The chemical problem at this site is a mixed surface: a strand edge with exposed backbone hydrogen-bonding groups, flanked by greasy helical side chains and loops carrying charge. The target is a GIY-YIG domain-containing protein from Flavobacteriales, and the binder is an 88-residue minibinder that lays its own strand along that edge. All structures and binding changes here come from computation, not measurement.

Target: MKIKSSIKEDLEGSFVYLIFSRELLYIGETQKITFSRWIQHFYYKGTFYKKIENKGLKISEYLNDLNLISVELTEVRNDYSENRWKVITQAVEHAIHEELSCYRTNLMKNYYEKYYPYTDSFEIISDTSRTCPKSIPNKDWDYARNYASKILIEIYNYL

Starting binder: MTEEELQEAAKYVLEFLNNKESNISFYIKFNEEGLEQLKFMLIGLKFLEEFPEEFGLSEDEVEKISEYKEYLEKAYEVLKEMLEEAKQ

Modelled complex:
């Protein structure tokens, strides 16, 4: 089996990751290598695990269909100073939620048609209500939304 | 396991760690294929850690490899337990 991912940077970086199955999608961000979030979610029963349990589901029922994909946001660390890295990463995470929540966006719809041809929709079980930046300039939102679109296109082409 | 197989695992992991052309930093399926992926990566990381001079690795790079290995060891154990629990 060919392994399709890379770990190319230091253990600290700006990342966005998707945990997804046939009908469920969790989007998160981290300033550490995504393996630390994997361990947090599954070994320590973190946010993803808890959201599955709160829906009355068992993680074992989705295991065979679960995937994790992670993207490093190297442009954020190049374009912004260190004190802005987390807030801009959270803006990109929120912008991904916005784009995927819109039923008119074709990117994830096309992805689901390619891999799950009979699924008309998916449920995003993550949210950014606590992490969405509340006060950043419009130019930073424009940056984040443009970057989110590029990320989703890259994920689609990779998968 | 032959030395040739160990060399292949180590080279694979090095190419994986050095890939700067993709923004995709990691992808895994939570099944037996993903478990074998982690196992193969761990074999490669152990070999890199044991013979860093053969691969031109600095002390700082070896330390980073050791940290990656620790994370992957935990991820491997978690995935293995989840797959065992999911059996009928």
């Amino acid at each position: 089996m060919k392994i399709k991912s890379s770990i190319k940077e230091d253990l600290e970086g700006s990342f966005v990751y998707l945990i997804f199955s046939r009908e469920l999608l969790y989007i998160g961000e981290t300033q550490k290598i995504t393996f630390s979030r994997w361990i947090q979610h599954f070994y320590y029963k973190g946010t993803f695990y808890k959201k599955i349990e709160n829906k009355g589901l068992k993680i074992s029922e989705y295991l065979n269909d679960l995937n994790l994909i992670s993207v490093e946001l190297t442009e954020v660390r190049n374009d912004y100073s260190e004190n802005r890295w987390k807030v801009i990463t959270q803006a990109v995470e929120h912008a991904i939620h916005e784009e995927l929540s819109c039923y008119r966006t074709n990117l994830m719809k096309n992805y689901y048609e390619k891999y799950y041809p009979y699924t008309d929709s998916f449920e995003i079980i993550s949210d950014t209500s606590r992490t969405c930046p509340k006060s950043i300039p419009n130019k930073d939102w424009d940056y984040a939304r443009n970057y989110a679109s590029k990320i989703l296109i890259e994920i689609y082409n990779y998968l | 396991m032959t030395e040739e197989e160990l060399q292949e695992a180590a080279k694979y992991v090095l190419e994986f760690l050095n890939n700067k052309e993709s923004n995709i930093s990691f992808y895994i399926k939570f099944n037996e294929e993903g478990l074998e992926q982690l196992k193969f990566m761990l074999i490669g990381l152990k070999f890199l850690e044991e013979f860093p001079e053969e691969f031109g690795l600095s002390e700082d790079e070896v330390e980073k490899i050791s940290e990656y290995k620790e994370y992957l060891e935990k991820a491997y154990e978690v995935l293995k337990e989840m797959l065992e629990e999911a059996k009928q």

Each round edits the incumbent, the best design so far.

## Round 1: N23F/M82I

The binder bearing N23F/M82I is predicted to stick worse than the starting design. In a binder loop, Asn23 hydrogen-bonds to target Glu154. Phe keeps the backbone bonds and packs against target Tyr147, Lys150 and Ile151, but loses the side-chain bond. Helical Ile82 retains Met's contacts with target Phe42 and Leu63 and adds Leu66. The lost polar partner is a plausible cost, though neither edit is isolated.

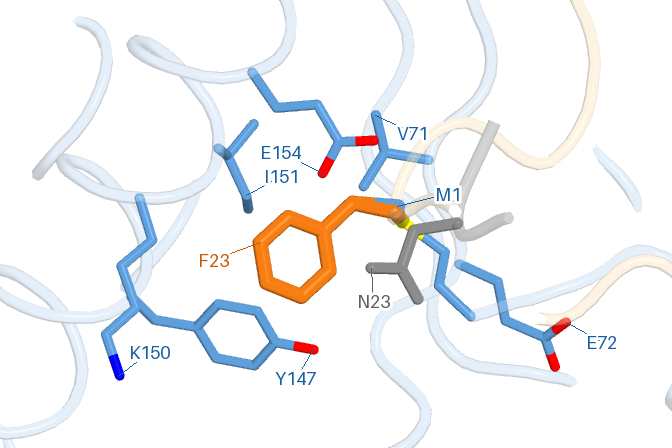
N23F near target Tyr147, Lys150, Ile151 and Glu154, with the old side chain gray, the new one orange and target residues blue. Here and below, any dashes link polar atoms that lie close in one sampled model; a bond that most other predictions lack is treated as absent in the text.

## Round 2: S25N/F26S

Given S25N/F26S, the model expects sharply diminished binding. Both strand positions keep their backbone pairing with target Ser70. However, Asn25 loses serine's other hydrogen bonds to Ser70 and its packing on target Phe15, while Ser26 no longer reaches target Phe35. Backbone pairing alone is apparently insufficient.

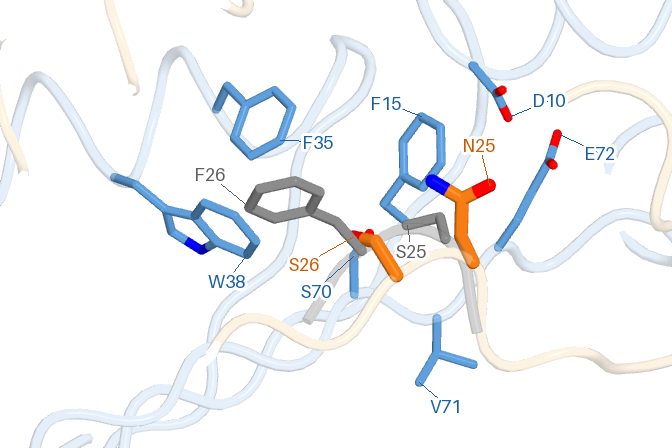
S25N/F26S with target Phe15, Phe35 and Ser70.

## Round 3: I24M

The I24M change badly hurts predicted binding. Ile24, just before the binder's strand, sits against target Ile69, Glu154, Ile155 and Tyr158. Met retains all but Glu154, and neighboring Ser25 loses a hydrogen bond to target Ser70. A flexible chain may brace this spot less well than branched isoleucine.

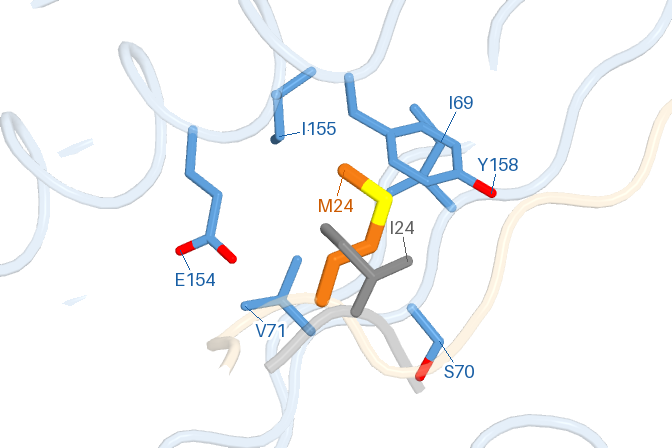
I24M with target Ile69, Glu154, Ile155 and Tyr158.

## Round 4: Y12F/M82I

With Y12F/M82I, the modelled binder is about as tight as the incumbent, which stays. Position 12, in the first helix, makes no lasting target contact either way, and Ile82 covers target Phe42 and Leu63 as Met does. That tolerance points toward N23F as the likelier problem in round 1.

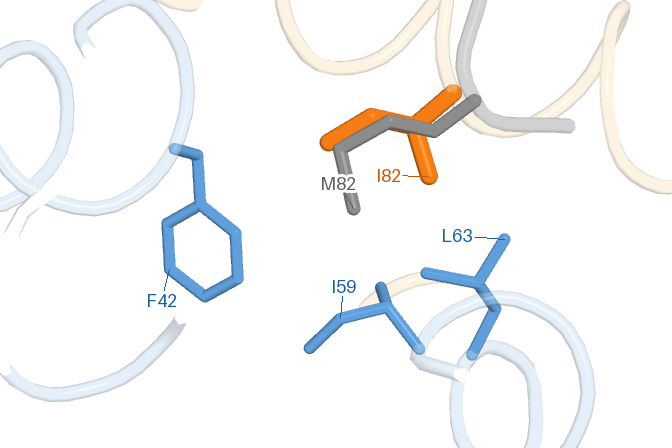
M82I with target Phe42, Ile59 and Leu63.

## Round 5: N19D/F51N/A75F

Bearing N19D/F51N/A75F, the binder is predicted to bind more strongly and becomes the incumbent. In the third helix, Ala75 touches only target Trp38, whereas Phe also reaches Phe35, Ile39 and Leu68. In the loops, Asp19 gains a backbone hydrogen bond to target Lys8, and position 51 stays off the target. Filling a hydrophobic hollow is the natural explanation, but these edits are not separated.

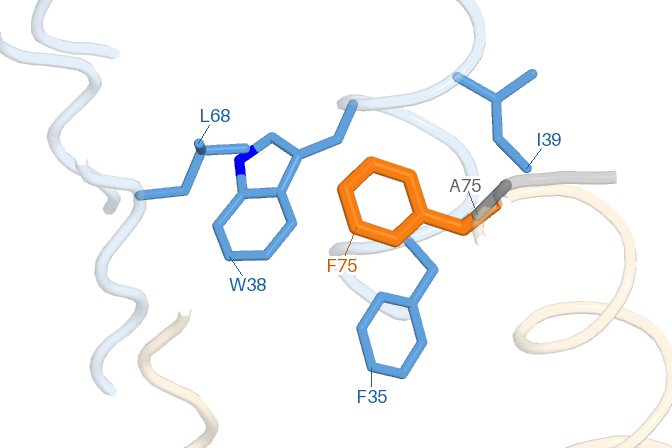
A75F with target Phe35, Trp38, Ile39 and Leu68.

## Round 6: I24H

The binder with I24H sticks worse than the incumbent in the prediction. His24 gives up the packing on target Ile69, Ile155 and Tyr158 and takes over Asn23's backbone bond to target Glu72. Together with the Met result, this suggests a patch that wants isoleucine's shape as well as its greasiness.

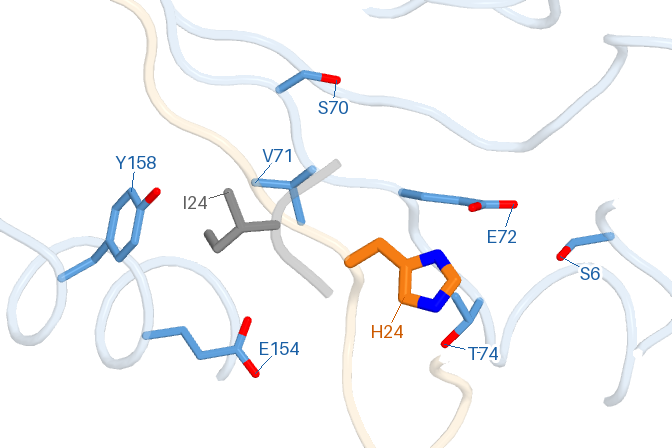
I24H with target Glu72, Glu154 and Tyr158.

## Round 7: L17D/Y68V

For L17D/Y68V, the model expects diminished binding. Asp17, in the first helix, still touches target Ile7 and adds a hydrogen bond to the backbone of target Lys8. Val68, in the third, keeps target Ile33 but loses tyrosine's contact with Phe35, and the binder shifts position. Either a charge beside Ile7 or the missing ring could be responsible.

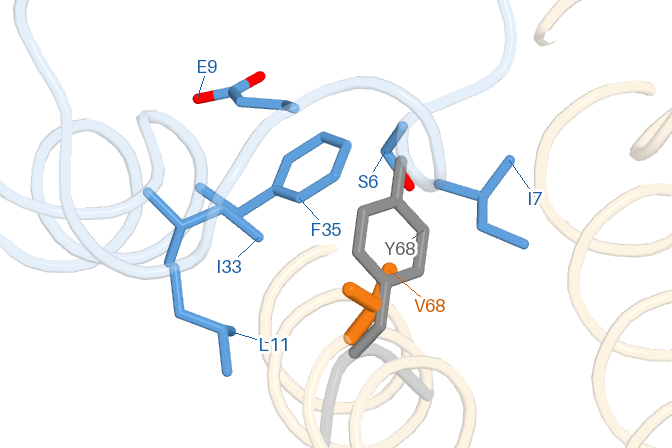
Y68V with target Leu11, Ile33 and Phe35.

## Round 8: L14I

The L14I change is roughly neutral for predicted binding and is not kept. Leu14, in the first helix, only grazes target Ser5 and Ile7, while Ile rests on target Met1. New hydrogen bonds from binder Asn18 and Glu61 to the target's N-terminal backbone bring no evident benefit.

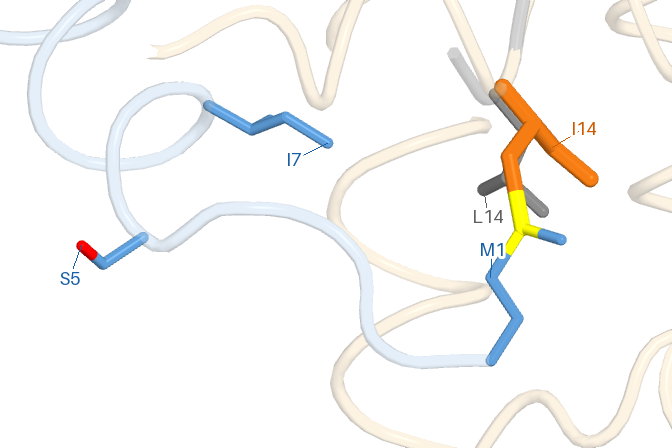
L14I with target Met1, Ser5 and Ile7.

## Round 9: L17F

L17F gives a binder computed to be about as tight as the incumbent, so Leu stays. Both side chains lie against target Ile7. The ring finds no further partner, so its extra bulk seems tolerated but unused.

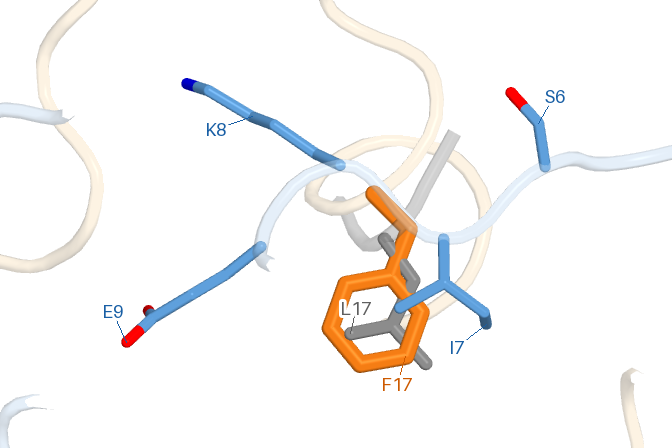
L17F with target Ile7 and Lys8.

## Round 10: F26Y/I28V/L83I

Bearing F26Y/I28V/L83I, the binder has essentially unchanged predicted strength, and the incumbent stands. Tyr26 preserves Phe's packing on target Phe35 and Trp38. Val28 keeps the strand's backbone bond to target Leu68 but loses the packing there. Helical position 83 goes from brushing target Asn64 to no lasting contact. These conservative swaps leave the strand pairing intact.

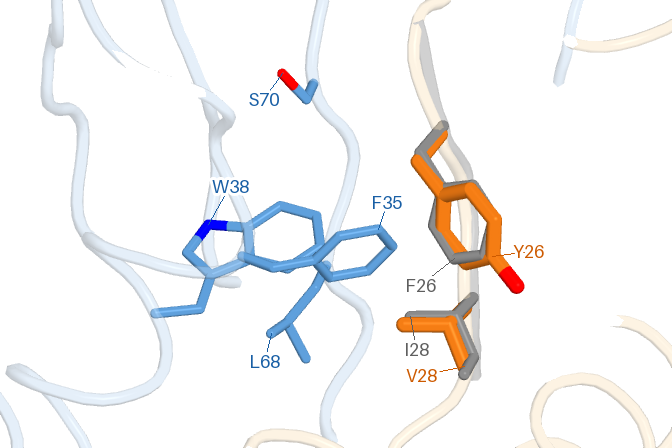
F26Y/I28V with target Phe35, Trp38, Leu68 and Ser70.

## Round 11: Y27L/E54Q

The Y27L/E54Q binder is predicted to stick far worse than the incumbent. From the strand, Tyr27 hydrogen-bonds to target Asn67 and packs on Asn67, Ile69, Tyr158 and Leu159. Leu retains only Ile69. Loop residue 54 loses just a glancing contact with target Ile3, so the loss of tyrosine's reach and hydroxyl is the likelier cause.

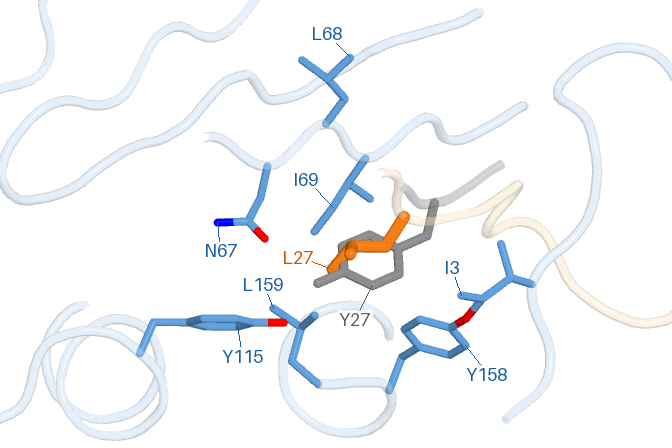
Y27L with target Asn67, Ile69, Tyr158 and Leu159.

## Round 12: F26Y/F55R/L57I

Given F26Y/F55R/L57I, the model expects much weaker binding. Tyr26 keeps target Phe35 but trades Trp38 for Ser70, and loop positions 55 and 57 lose their faint contacts with target Ile3 and Ser5. Since Tyr26 is tolerated in round 10, suspicion falls on the loop edits. Arginine in place of phenylalanine might disturb the binder's own packing, which the interface contacts cannot establish.

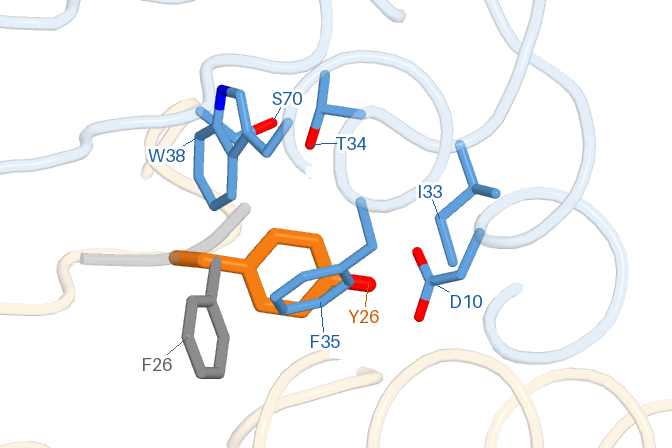
F26Y with target Phe35, Trp38 and Ser70.

## Round 13: N18S

The N18S change helps predicted binding and is carried forward. At the end of the first helix, Asn18 hydrogen-bonds to target Ser5 and the backbone of Ile7, while Ser merely skims target Ser5 and Ser6. Elsewhere, binder Val78 gains packing on target Ile39. The contacts do not readily explain the improvement, though a smaller residue may let the target's N-terminal loop settle more comfortably.

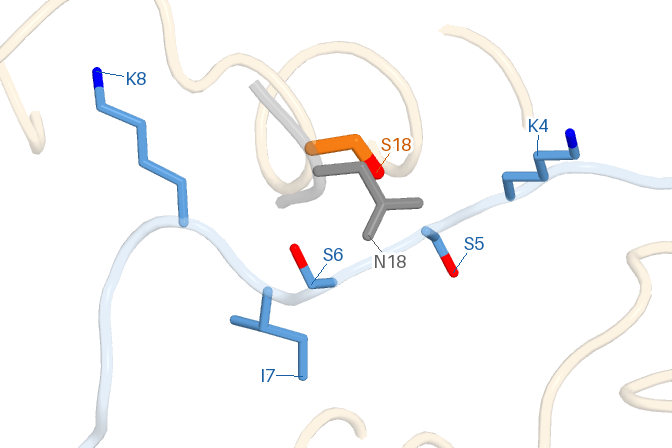
N18S with target Ser5, Ser6 and Ile7.

## Round 14: K20E/I28V

K20E/I28V yields a binder modelled as tighter than the incumbent, and it takes over. Loop residue Lys20 hydrogen-bonds to target Ser6, whereas Glu forms a salt bridge with target Lys2. Binder Leu17 also gains a backbone bond to target Lys4. Val28 keeps the same backbone pairing with target Leu68. The charge reversal beside a lysine-rich segment probably matters more, although it is never tested alone.

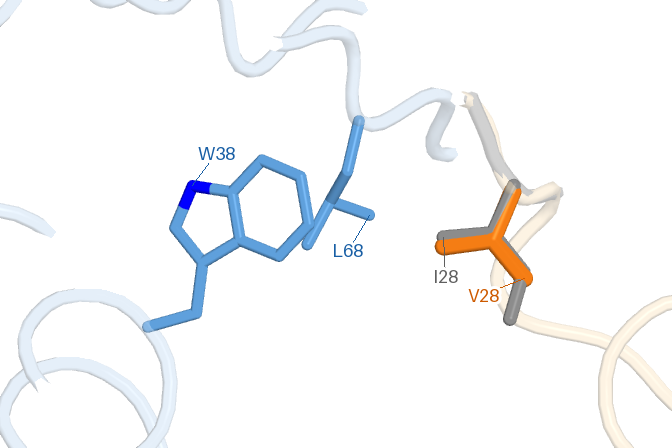
I28V with target Trp38 and Leu68.

## Round 15: F26Y/F75I

Bearing F26Y/F75I, the binder is predicted to bind far less strongly, and both edits are dropped. Ile75 holds only target Phe35, giving up Trp38, Ile39 and Leu68. Tyr26 leaves target Phe35 for Asp10 and Ser70. Losing the ring at 75 fits the reading of round 5, but Tyr26 may share the blame.

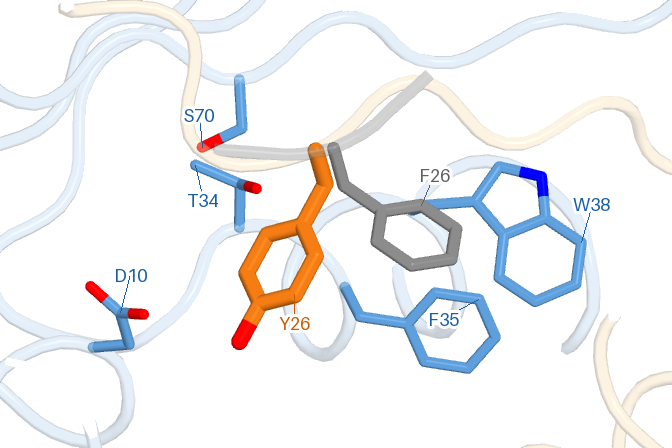
F26Y with target Asp10, Phe35 and Ser70.

## The final design

The best design is the one from round 14. It carries N18S/N19D/K20E/I28V/F51N/A75F and is predicted to bind far better than the start, with a confidently modelled interface.

Final binder: MTEEELQEAAKYVLEFLSDEESNISFYVKFNEEGLEQLKFMLIGLKFLEENPEEFGLSEDEVEKISEYKEYLEKFYEVLKEMLEEAKQ

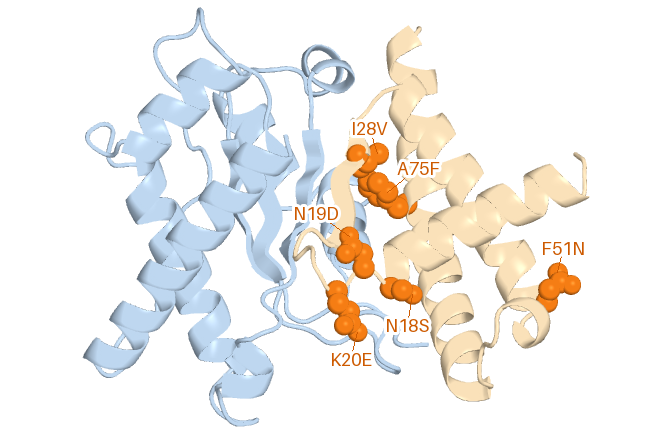
The final complex, with the target pale blue, the binder pale orange and side chains that differ from the start as orange spheres.

## What this target wants

The predictions favor a binder whose backbone pairs with target Leu66, Leu68, Ser70 and Glu72, backed by well-fitted side chains. Along that stretch they favor polar Asn23 toward target Glu154, branched Ile24 on target Ile69 and Tyr158, small Ser25 bonding to target Ser70, Phe26 on target Phe35, and Tyr27 spanning target Asn67 to Tyr158. Position 28 accepts Ile or Val.

From the third helix, the better-scoring designs put aromatic rings at 68 and 75 against the hydrophobic patch around target Phe35, with Met or Ile at 82 on target Phe42 and Leu63. Near the target's N-terminus, they have a hydrophobic residue at 17, a small one at 18 and an acidic one at 20, facing target Lys2.

The predictions argue against Met or His at 24. With less certainty, because these edits come in groups, they also discourage replacing the rings at 26, 27, 68 or 75 with smaller side chains, enlarging 23 or 25, and putting charge at 17 or 55.